User: What chemical problem does a nanobody face on the group 1 truncated hemoglobin from Sulfobacillus?

Advisor: The site, built from helices and a loop, mixes greasy side chains with charged ones. A binder has to cover the former without stranding the latter away from water or a partner. Every structure and outcome here is a computed estimate, not a measurement.

User: The target sequence is: MSYESTPTLYEKYGAAIDRVVSLFYQKVLDDKDLQPFFLGVNMDRQKKHMSAFITYALGGPNNYNGKNMEAAHRKLKITDHHFDAVSKHLSDSLEQFSVEDSDRMIILSTIERLREAIVGV

The starting nanobody is: QVQLQESGGGLVQAGGSLRLSCAASGSTSGILVMGWYRQAPGKLRELVAAISDVGLITYADSVKGRFTISRDNAKNTVYLQMNSLKAEDTAVYYCNAYARIRGKLLQYWGQGTQVTVSS

A model of the two together, with the target as the first chain:
Amino acid sequence: MSYESTPTLYEKYGAAIDRVVSLFYQKVLDDKDLQPFFLGVNMDRQKKHMSAFITYALGGPNNYNGKNMEAAHRKLKITDHHFDAVSKHLSDSLEQFSVEDSDRMIILSTIERLREAIVGV
Amino acid sequence: QVQLQESGGGLVQAGGSLRLSCAASGSTSGILVMGWYRQAPGKLRELVAAISDVGLITYADSVKGRFTISRDNAKNTVYLQMNSLKAEDTAVYYCNAYARIRGKLLQYWGQGTQVTVSS
């Protein structure tokens, strides 16, 4: 058995990340349960932050800082329901751009690891 | 580095069952997803089932309701319970893992185990 030098998932999907993120935020902003968290928020900046996170999850250049994610969500009173809705919108957006099931699991599991840092803080 | 060792393959009659195991060793704390792919002669390798470190599971449509993936985190081992086997399930089954090690996302494969379903 040898270590295989396989192209990262970023090499496979990197060109689509910005479009996935745009669709993701369209779904999020259409969701009445999630809309209030984004009032007054600079959405261009949010899209850049989410693109950096997905880039990291796919094994690309790492500009993601997990401490910034936790600090940004402190005192927002995010529930498990909100977290699940965000995760579903991301999964649906990735599926629309034909990201394969097992590749989507990498991204969704990376998101899921953030739940304890985000929910109820 | 992650090493994957499959076991449990073999010859079985149609309608029968097999249980595959894949034990991961080495730098296992970074494993995000483990799963099973299969490849029949002349076909592309295809996903069968995968399970993540946080319990997310997916199955190929062709195996839903017949196959069950599970994980024993203490042993770093995933299992594929294959029931109601059909001739089209005949293939080499490969264990696969994605692991994040020092920020880098790496993919590992086992050597494969043959499953043959006689009709």

Numbering is sequential along each chain, not by an antibody scheme. Mutated residues are the binder's, and the residues they touch are the target's.

Take Ile31 to Phe and Asp53 to Pro. Ile31 grazes Arg113, and Asp53 forms a salt bridge with it. Is weaker binding predicted?

Advisor: Yes, binding is predicted to be far weaker, with no credible pose. Proline cannot pair with arginine and may distort CDR2, though Phe31 could share the blame.

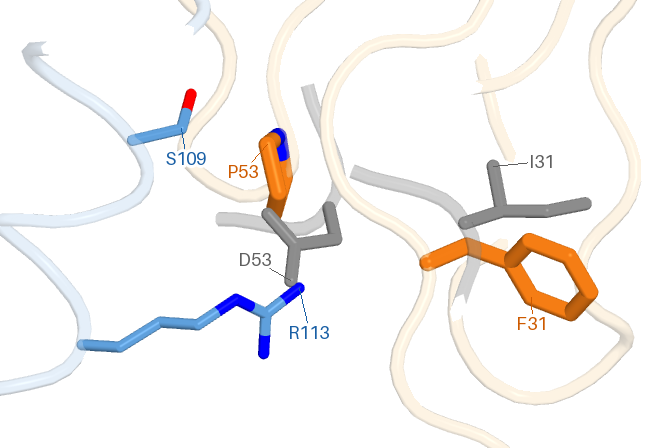
Asp53 to Pro and Ile31 to Phe by the target's Ser109 and Arg113, with old side chains gray, new ones orange and target residues blue. In every panel, a dashed line is a polar contact in that particular model; only those that persist from model to model count as bonds in the text.

User: Val54 rests on Ser109 and Glu112, and Tyr98 on Leu9 and Ile106. Do Val54 to Gly and Tyr98 to Thr improve affinity?

Advisor: No, predicted affinity is steady, so the starting design stays. Gly54 loses contact and Thr98 keeps only Ile106, but new hydrogen bonds to the target's Ser109, Thr110 and Arg113 may compensate.

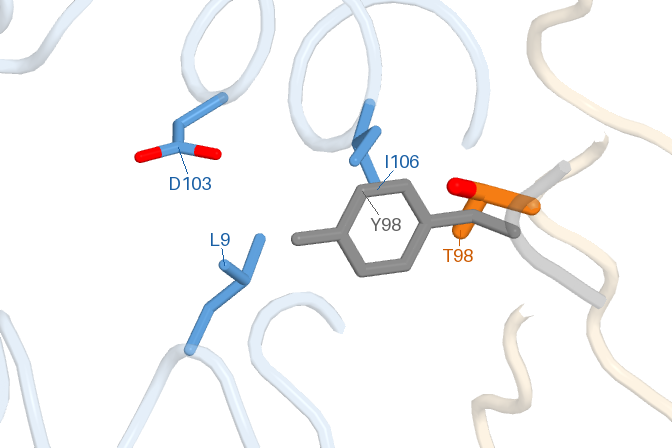
Tyr98 to Thr near the target's Leu9, Asp103 and Ile106.

User: Ile57 brushes Met105, while Arg100 packs against Tyr56 and Ala57 and hydrogen-bonds to their backbone. Would Ile57 to Phe and Arg100 to Lys compromise the hold?

Advisor: Yes, the modelled hold weakens. Phe57 still only brushes Met105, and Lys100 hardly reaches Tyr56. Lysine keeps the charge but probably cannot match arginine's spread of hydrogen-bond donors.

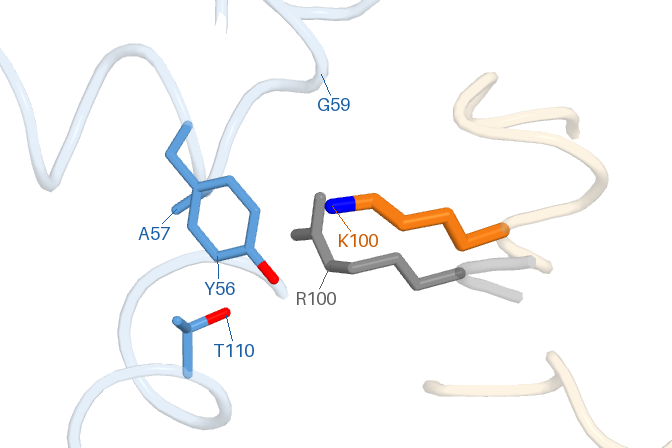
Arg100 to Lys near the target's Tyr56, Ala57 and Thr110.

User: Ser29 grazes Arg113, and Tyr98 lies on Leu9 and Ile106. Classify Ser29 to Gly with Tyr98 to Lys: enhancing, neutral or detrimental?

Advisor: Enhancing, by prediction, making this the best design so far. Gly29 has no steady contact. Lys98 keeps Ile106, hydrogen-bonds to Ser102 and forms a salt bridge with Asp103, which plausibly helps.

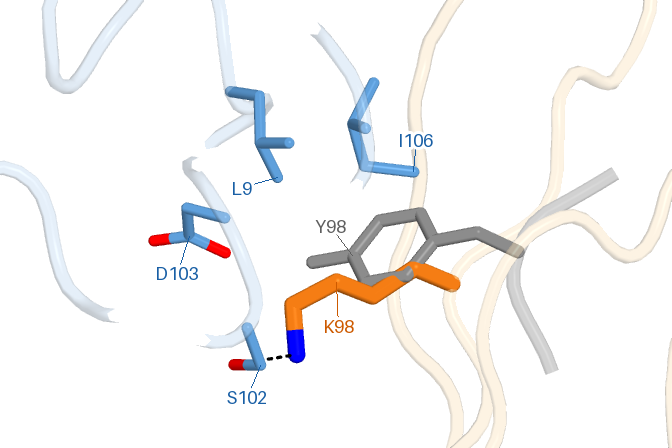
Tyr98 to Lys near the target's Ser102, Asp103 and Ile106.

User: Leu56 packs on Leu108 and Ser109. With Leu56 to Trp, and Lys98 to Tyr at that salt bridge, would the binder hold more firmly?

Advisor: Yes, a firmer hold is predicted, and both mutations carry forward. Tyr98 keeps just Ile106, while Trp56 covers Met105 and Leu108. The broad ring on greasy side chains, plus new binder backbone hydrogen bonds to the target's Arg113, may outweigh the lost bridge.

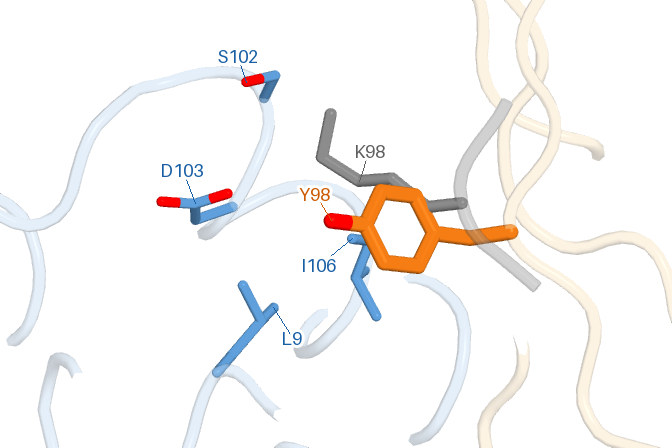
Lys98 to Tyr near the target's Ser102, Asp103 and Ile106.

User: Leu32 sits against Ser109 and Arg113, and Gly103 skims Tyr56. Would one expect Leu32 to Trp and Gly103 to Tyr to bind less well than the best design so far?

Advisor: Yes, much weaker binding is expected, and no reliable pose emerges. Two added rings may be hard to accommodate in this setting.

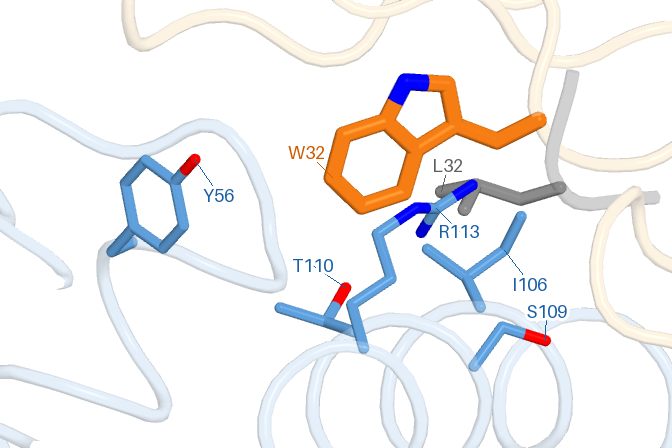
Leu32 to Trp near the target's Ile106, Ser109 and Arg113.

User: Ser52 touches Met105, Tyr98 touches Ile106, Gln107 pairs backbones with Ser5, and Tyr108 hydrogen-bonds to Glu4. Does affinity improve with Ser52 to Trp, Tyr98 to Leu, Gln107 to Phe and Tyr108 to Lys?

Advisor: No, predicted affinity drops sharply, leaving no trustworthy pose. Trp52 might crowd the target helix, but these mutations cannot be separated.

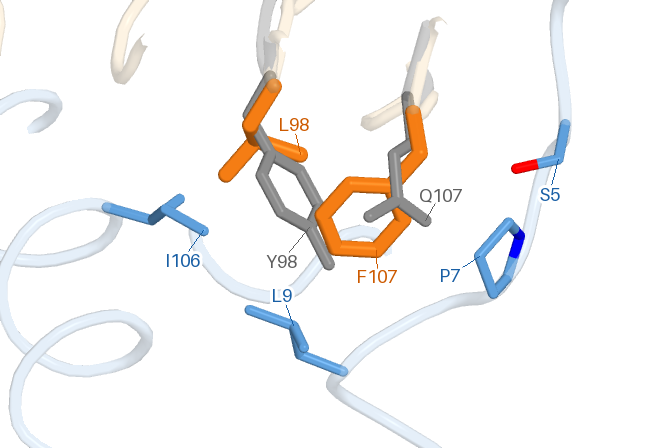
Gln107 to Phe and Tyr98 to Leu, laid onto the earlier pose, near the target's Ser5, Pro7 and Ile106.

User: Consider Ile51 to Leu, Tyr98 to Arg, Gly103 to Ser and Tyr108 to Asp. The old residues respectively graze Met105, pack on Ile106, graze Tyr56 and bond to Glu4. Is the hold likely to suffer?

Advisor: Yes, it is predicted to loosen. Arg98 bridges to Asp103, so that pairing alone does not ensure a gain. Ser103 only skims the surface, Leu51 loses contact, and Asp108 leaves Glu4, perhaps repelled by its like charge.

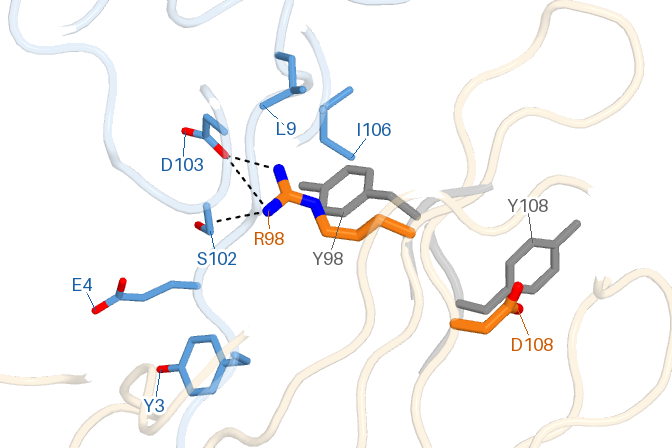
Tyr98 to Arg and Tyr108 to Asp near the target's Glu4, Asp103 and Ile106.

User: Leu32 contacts Ser109 and Arg113, and Leu106 contacts Glu4. How would you classify Leu32 to Trp with Leu106 to Glu?

Advisor: Strongly detrimental in the prediction, with no dependable pose. Trp32 is common to this design and an earlier setback, suggesting a poor fit in these surroundings, though Glu106 also brings an acid near an acid.

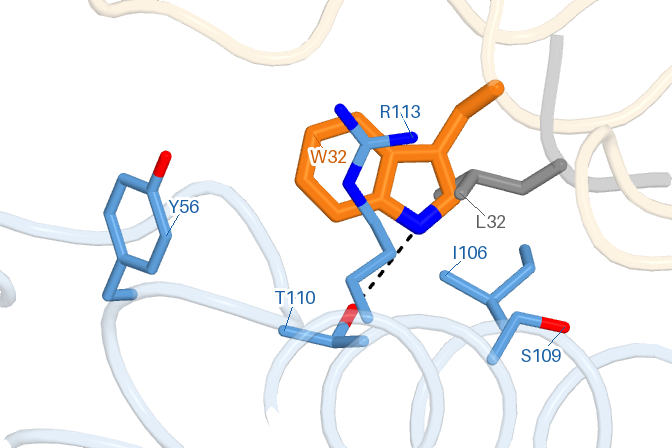
Leu32 to Trp near the target's Ser109, Thr110 and Arg113.

User: Ser52 touches Met105, Val54 touches Glu112, Leu105 packs on Leu58, Gly59 and Ile106, and Gln107 meets Ser5 and Pro7. Would Ser52 to Val, Val54 to Arg, Leu105 to Asn and Gln107 to Asn give a firmer grip?

Advisor: No, the computed grip is less firm, and the pose shifts. Val52 adds Ser109, but Arg54 sits near the like-charged Arg115. Both asparagines bond to the target's N-terminal backbone, probably a poor trade for leucine's greasy packing.

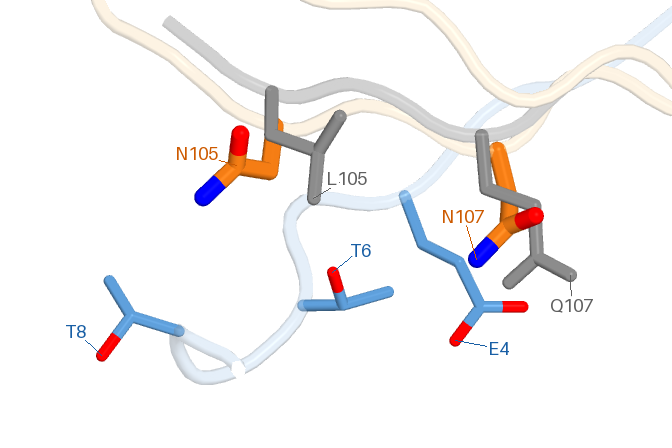
Leu105 to Asn and Gln107 to Asn near the target's Glu4 and Thr6, with the old binder laid onto the new pose.

User: Thr58 hydrogen-bonds to Asp101 and touches Ser102 and Met105, while Leu105 covers Leu58, Gly59 and Ile106. Is weaker binding expected from Thr58 to Ser and Leu105 to Ala?

Advisor: Yes, far weaker binding is predicted, without a convincing pose. Both mutations remove carbon, and alanine is probably too short for leucine's hydrophobic patch.

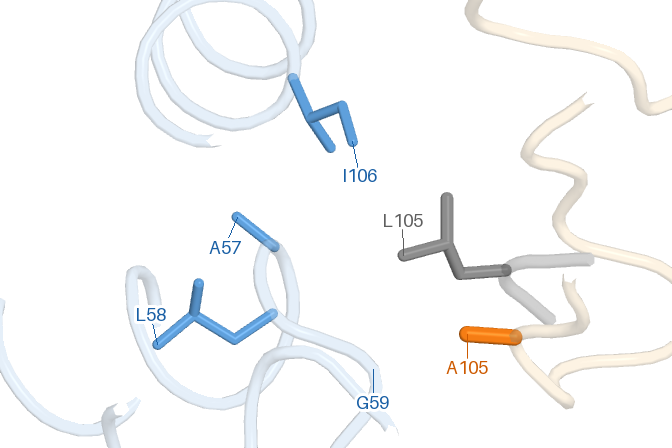
Leu105 to Ala near the target's Leu58, Gly59 and Ile106.

User: Ile31's backbone bonds to Arg113, Trp56 covers Met105 and Leu108, Arg100 bonds to Tyr56, Ala57 and Thr110, and Tyr108 to Glu4. Do Ile31 to Met, Trp56 to Glu, Arg100 to Ile and Tyr108 to His raise affinity?

Advisor: No, modelled affinity falls steeply and no pose is credible. Likely contributors are a charge placed on a greasy patch and the loss of arginine's hydrogen bonds.

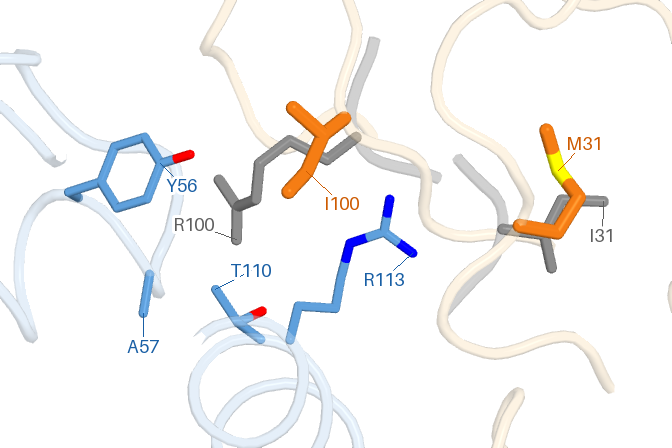
Arg100 to Ile and Ile31 to Met near the target's Tyr56, Ala57, Thr110 and Arg113.

User: Leu106 lies on Glu4, and Gln107 meets Ser5 and Pro7. Would Leu106 to Glu and Gln107 to Glu compromise the hold?

Advisor: Unlikely; the predicted hold stays about the same, and the best design so far stands. Neither glutamate keeps a steady contact, suggesting that the target's N-terminal stretch contributes little.

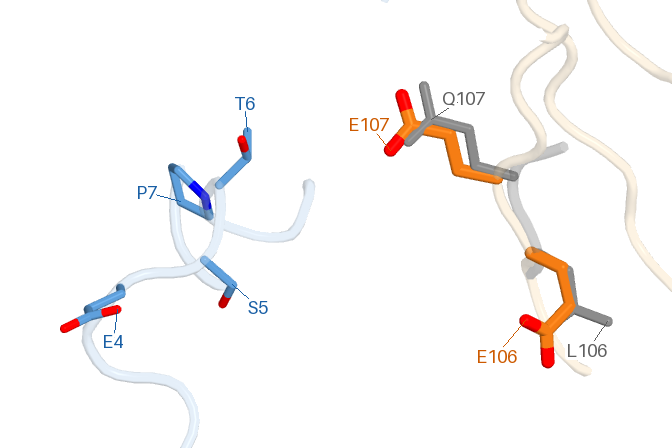
Gln107 to Glu and Leu106 to Glu near the target's Glu4, Ser5 and Pro7.

User: Val33 packs on Met105 and Ile106, and Ser52 on Met105. Are Val33 to Thr and Ser52 to Trp enhancing, neutral or detrimental?

Advisor: Heavily detrimental, as computed, with no reliable pose. Threonine brings a hydroxyl to a greasy surface, and tryptophan may again be too large at 52.

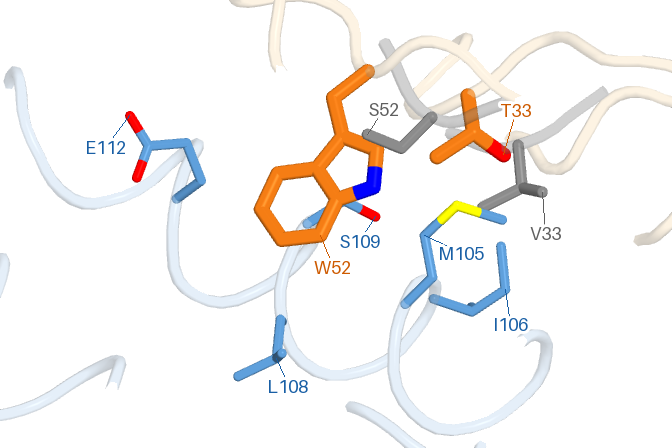
Ser52 to Trp and Val33 to Thr near the target's Met105 and Ile106.

User: Ala50 and Ser52 lie by Met105, Tyr98 rests on Ile106, and Arg100 bonds to the backbone of Tyr56 and Ala57. Would Ala50 to Phe, Ser52 to Val, Tyr98 to Lys and Arg100 to Glu hold more firmly?

Advisor: No, far less firmly by prediction, and no pose is convincing. Lys98 is tolerated earlier, so suspicion falls more on bulky Phe50 and on Glu100, which cannot donate hydrogen bonds to backbone carbonyls.

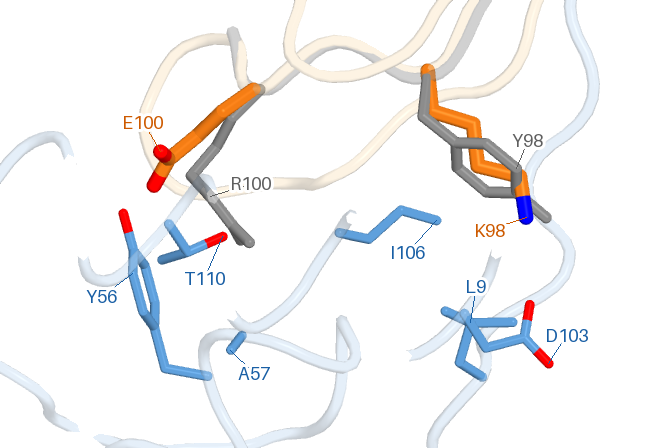
Tyr98 to Lys and Arg100 to Glu, laid onto the earlier pose, near the target's Tyr56, Ala57 and Asp103.

User: Gly30 grazes Arg113, and Val54 touches Glu112. Would one expect Gly30 to Lys and Val54 to Thr to bind less well?

Advisor: Yes, much weaker binding is expected. Thr54 keeps Glu112, Lys30 lies against the like-charged Arg113, and the binder's Ile31 loses its backbone bond there. Repulsion may contribute, but the contacts hardly explain so large a drop.

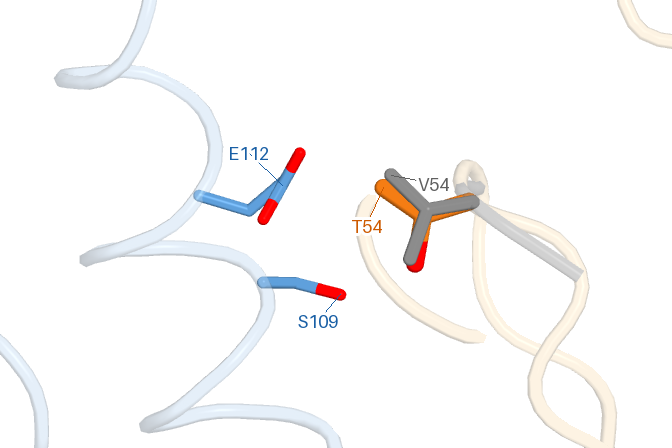
Val54 to Thr near the target's Ser109 and Glu112.

User: Leu32 touches Ser109 and Arg113, Thr58 bonds to Asp101, Gly103 skims Tyr56, and Lys104 has no steady partner. Do Leu32 to Trp, Thr58 to Pro, Gly103 to Tyr and Lys104 to Gln improve affinity?

Advisor: Yes, predicted affinity improves, and this becomes the best design so far. The pose shifts: Trp32 spans Ile106, Thr110 and Arg113, Pro58 rests on Met105, Tyr103 meets Pro61, and Gln104 stays free. The binder's Tyr37 also settles on the target's Asp101, Ser102 and Met105. The same two rings fare badly without Pro58 and Gln104, so one or both of those presumably allow a pose that fits them.

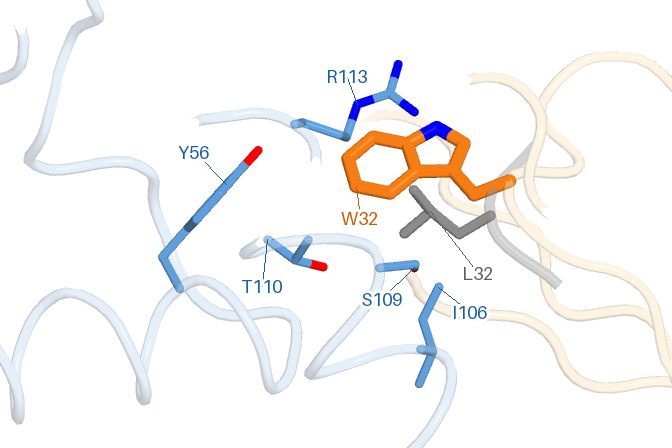
Leu32 to Trp near the target's Ile106, Thr110 and Arg113.

User: Ala50 packs on Met105, Val54 on Arg113 and Tyr103 on Pro61, while Leu106 is free. Would Ala50 to Thr, Val54 to Thr, Tyr103 to Trp and Leu106 to Met compromise the hold?

Advisor: Yes, severely, according to the prediction. Thr54 keeps Arg113, but Thr50, Trp103 and Met106 only brush Met105, Gly59 and Glu4. The binder's Trp56 also loses the target's Met105, so looser packing is a plausible cause.

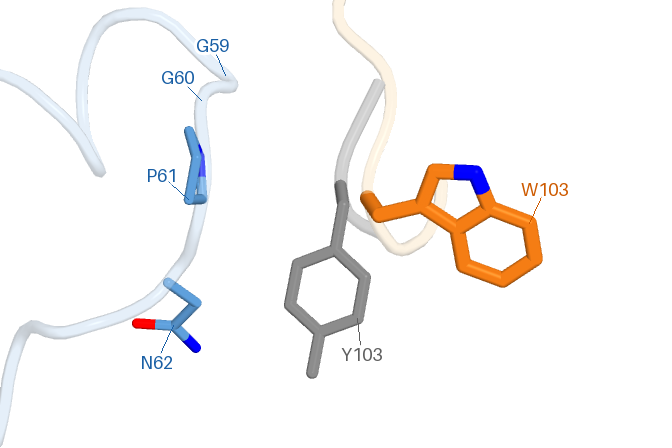
Tyr103 to Trp near the target's Gly59 and Pro61.

User: Which design comes out best overall?

Advisor: The one carrying Gly29, Trp32, Trp56, Pro58, Tyr103 and Gln104. It is predicted to bind far better than the start, with a confidently modelled interface.

Its sequence is: QVQLQESGGGLVQAGGSLRLSCAASGSTGGIWVMGWYRQAPGKLRELVAAISDVGWIPYADSVKGRFTISRDNAKNTVYLQMNSLKAEDTAVYYCNAYARIRYQLLQYWGQGTQVTVSS

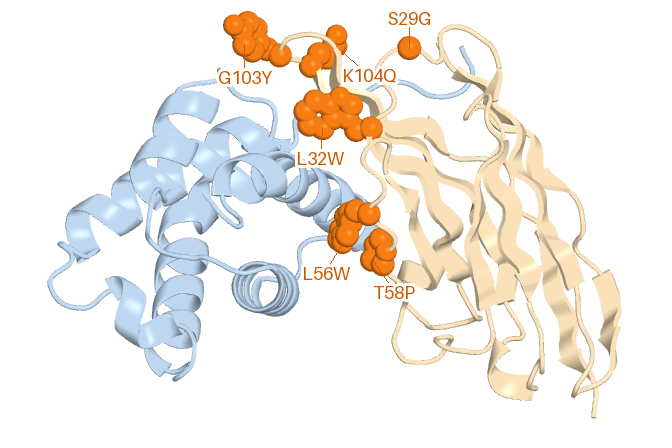
The whole final complex, with the target pale blue, the binder pale orange and side chains that differ from the start as orange spheres.

User: What does this target want from a binder?

Advisor: The predictions favor hydrophobic cover for the target's Met105, Ile106 and Leu108, supplied by the binder's Trp56, Val33, Tyr37, Leu47, Ala50 and Pro58. They also favor a greasy Leu105 on the target's Leu9 and Leu58. Around that core, the binder's Arg100 donates hydrogen bonds to backbone near the target's Tyr56, and its Asp53 pairs with the target's Arg113. Binder position 98 accepts tyrosine or lysine, both able to touch the target's Ile106 and bond to its Asp103. Rings at binder positions 32 and 103 are favored only alongside Pro58 and Gln104.

Designs fare worse when they replace the binder's Arg100, shrink or polarize its Leu105, enlarge positions 50 or 52, or put threonine at 54. Each of those mutations comes with others, so these cautions are inferences.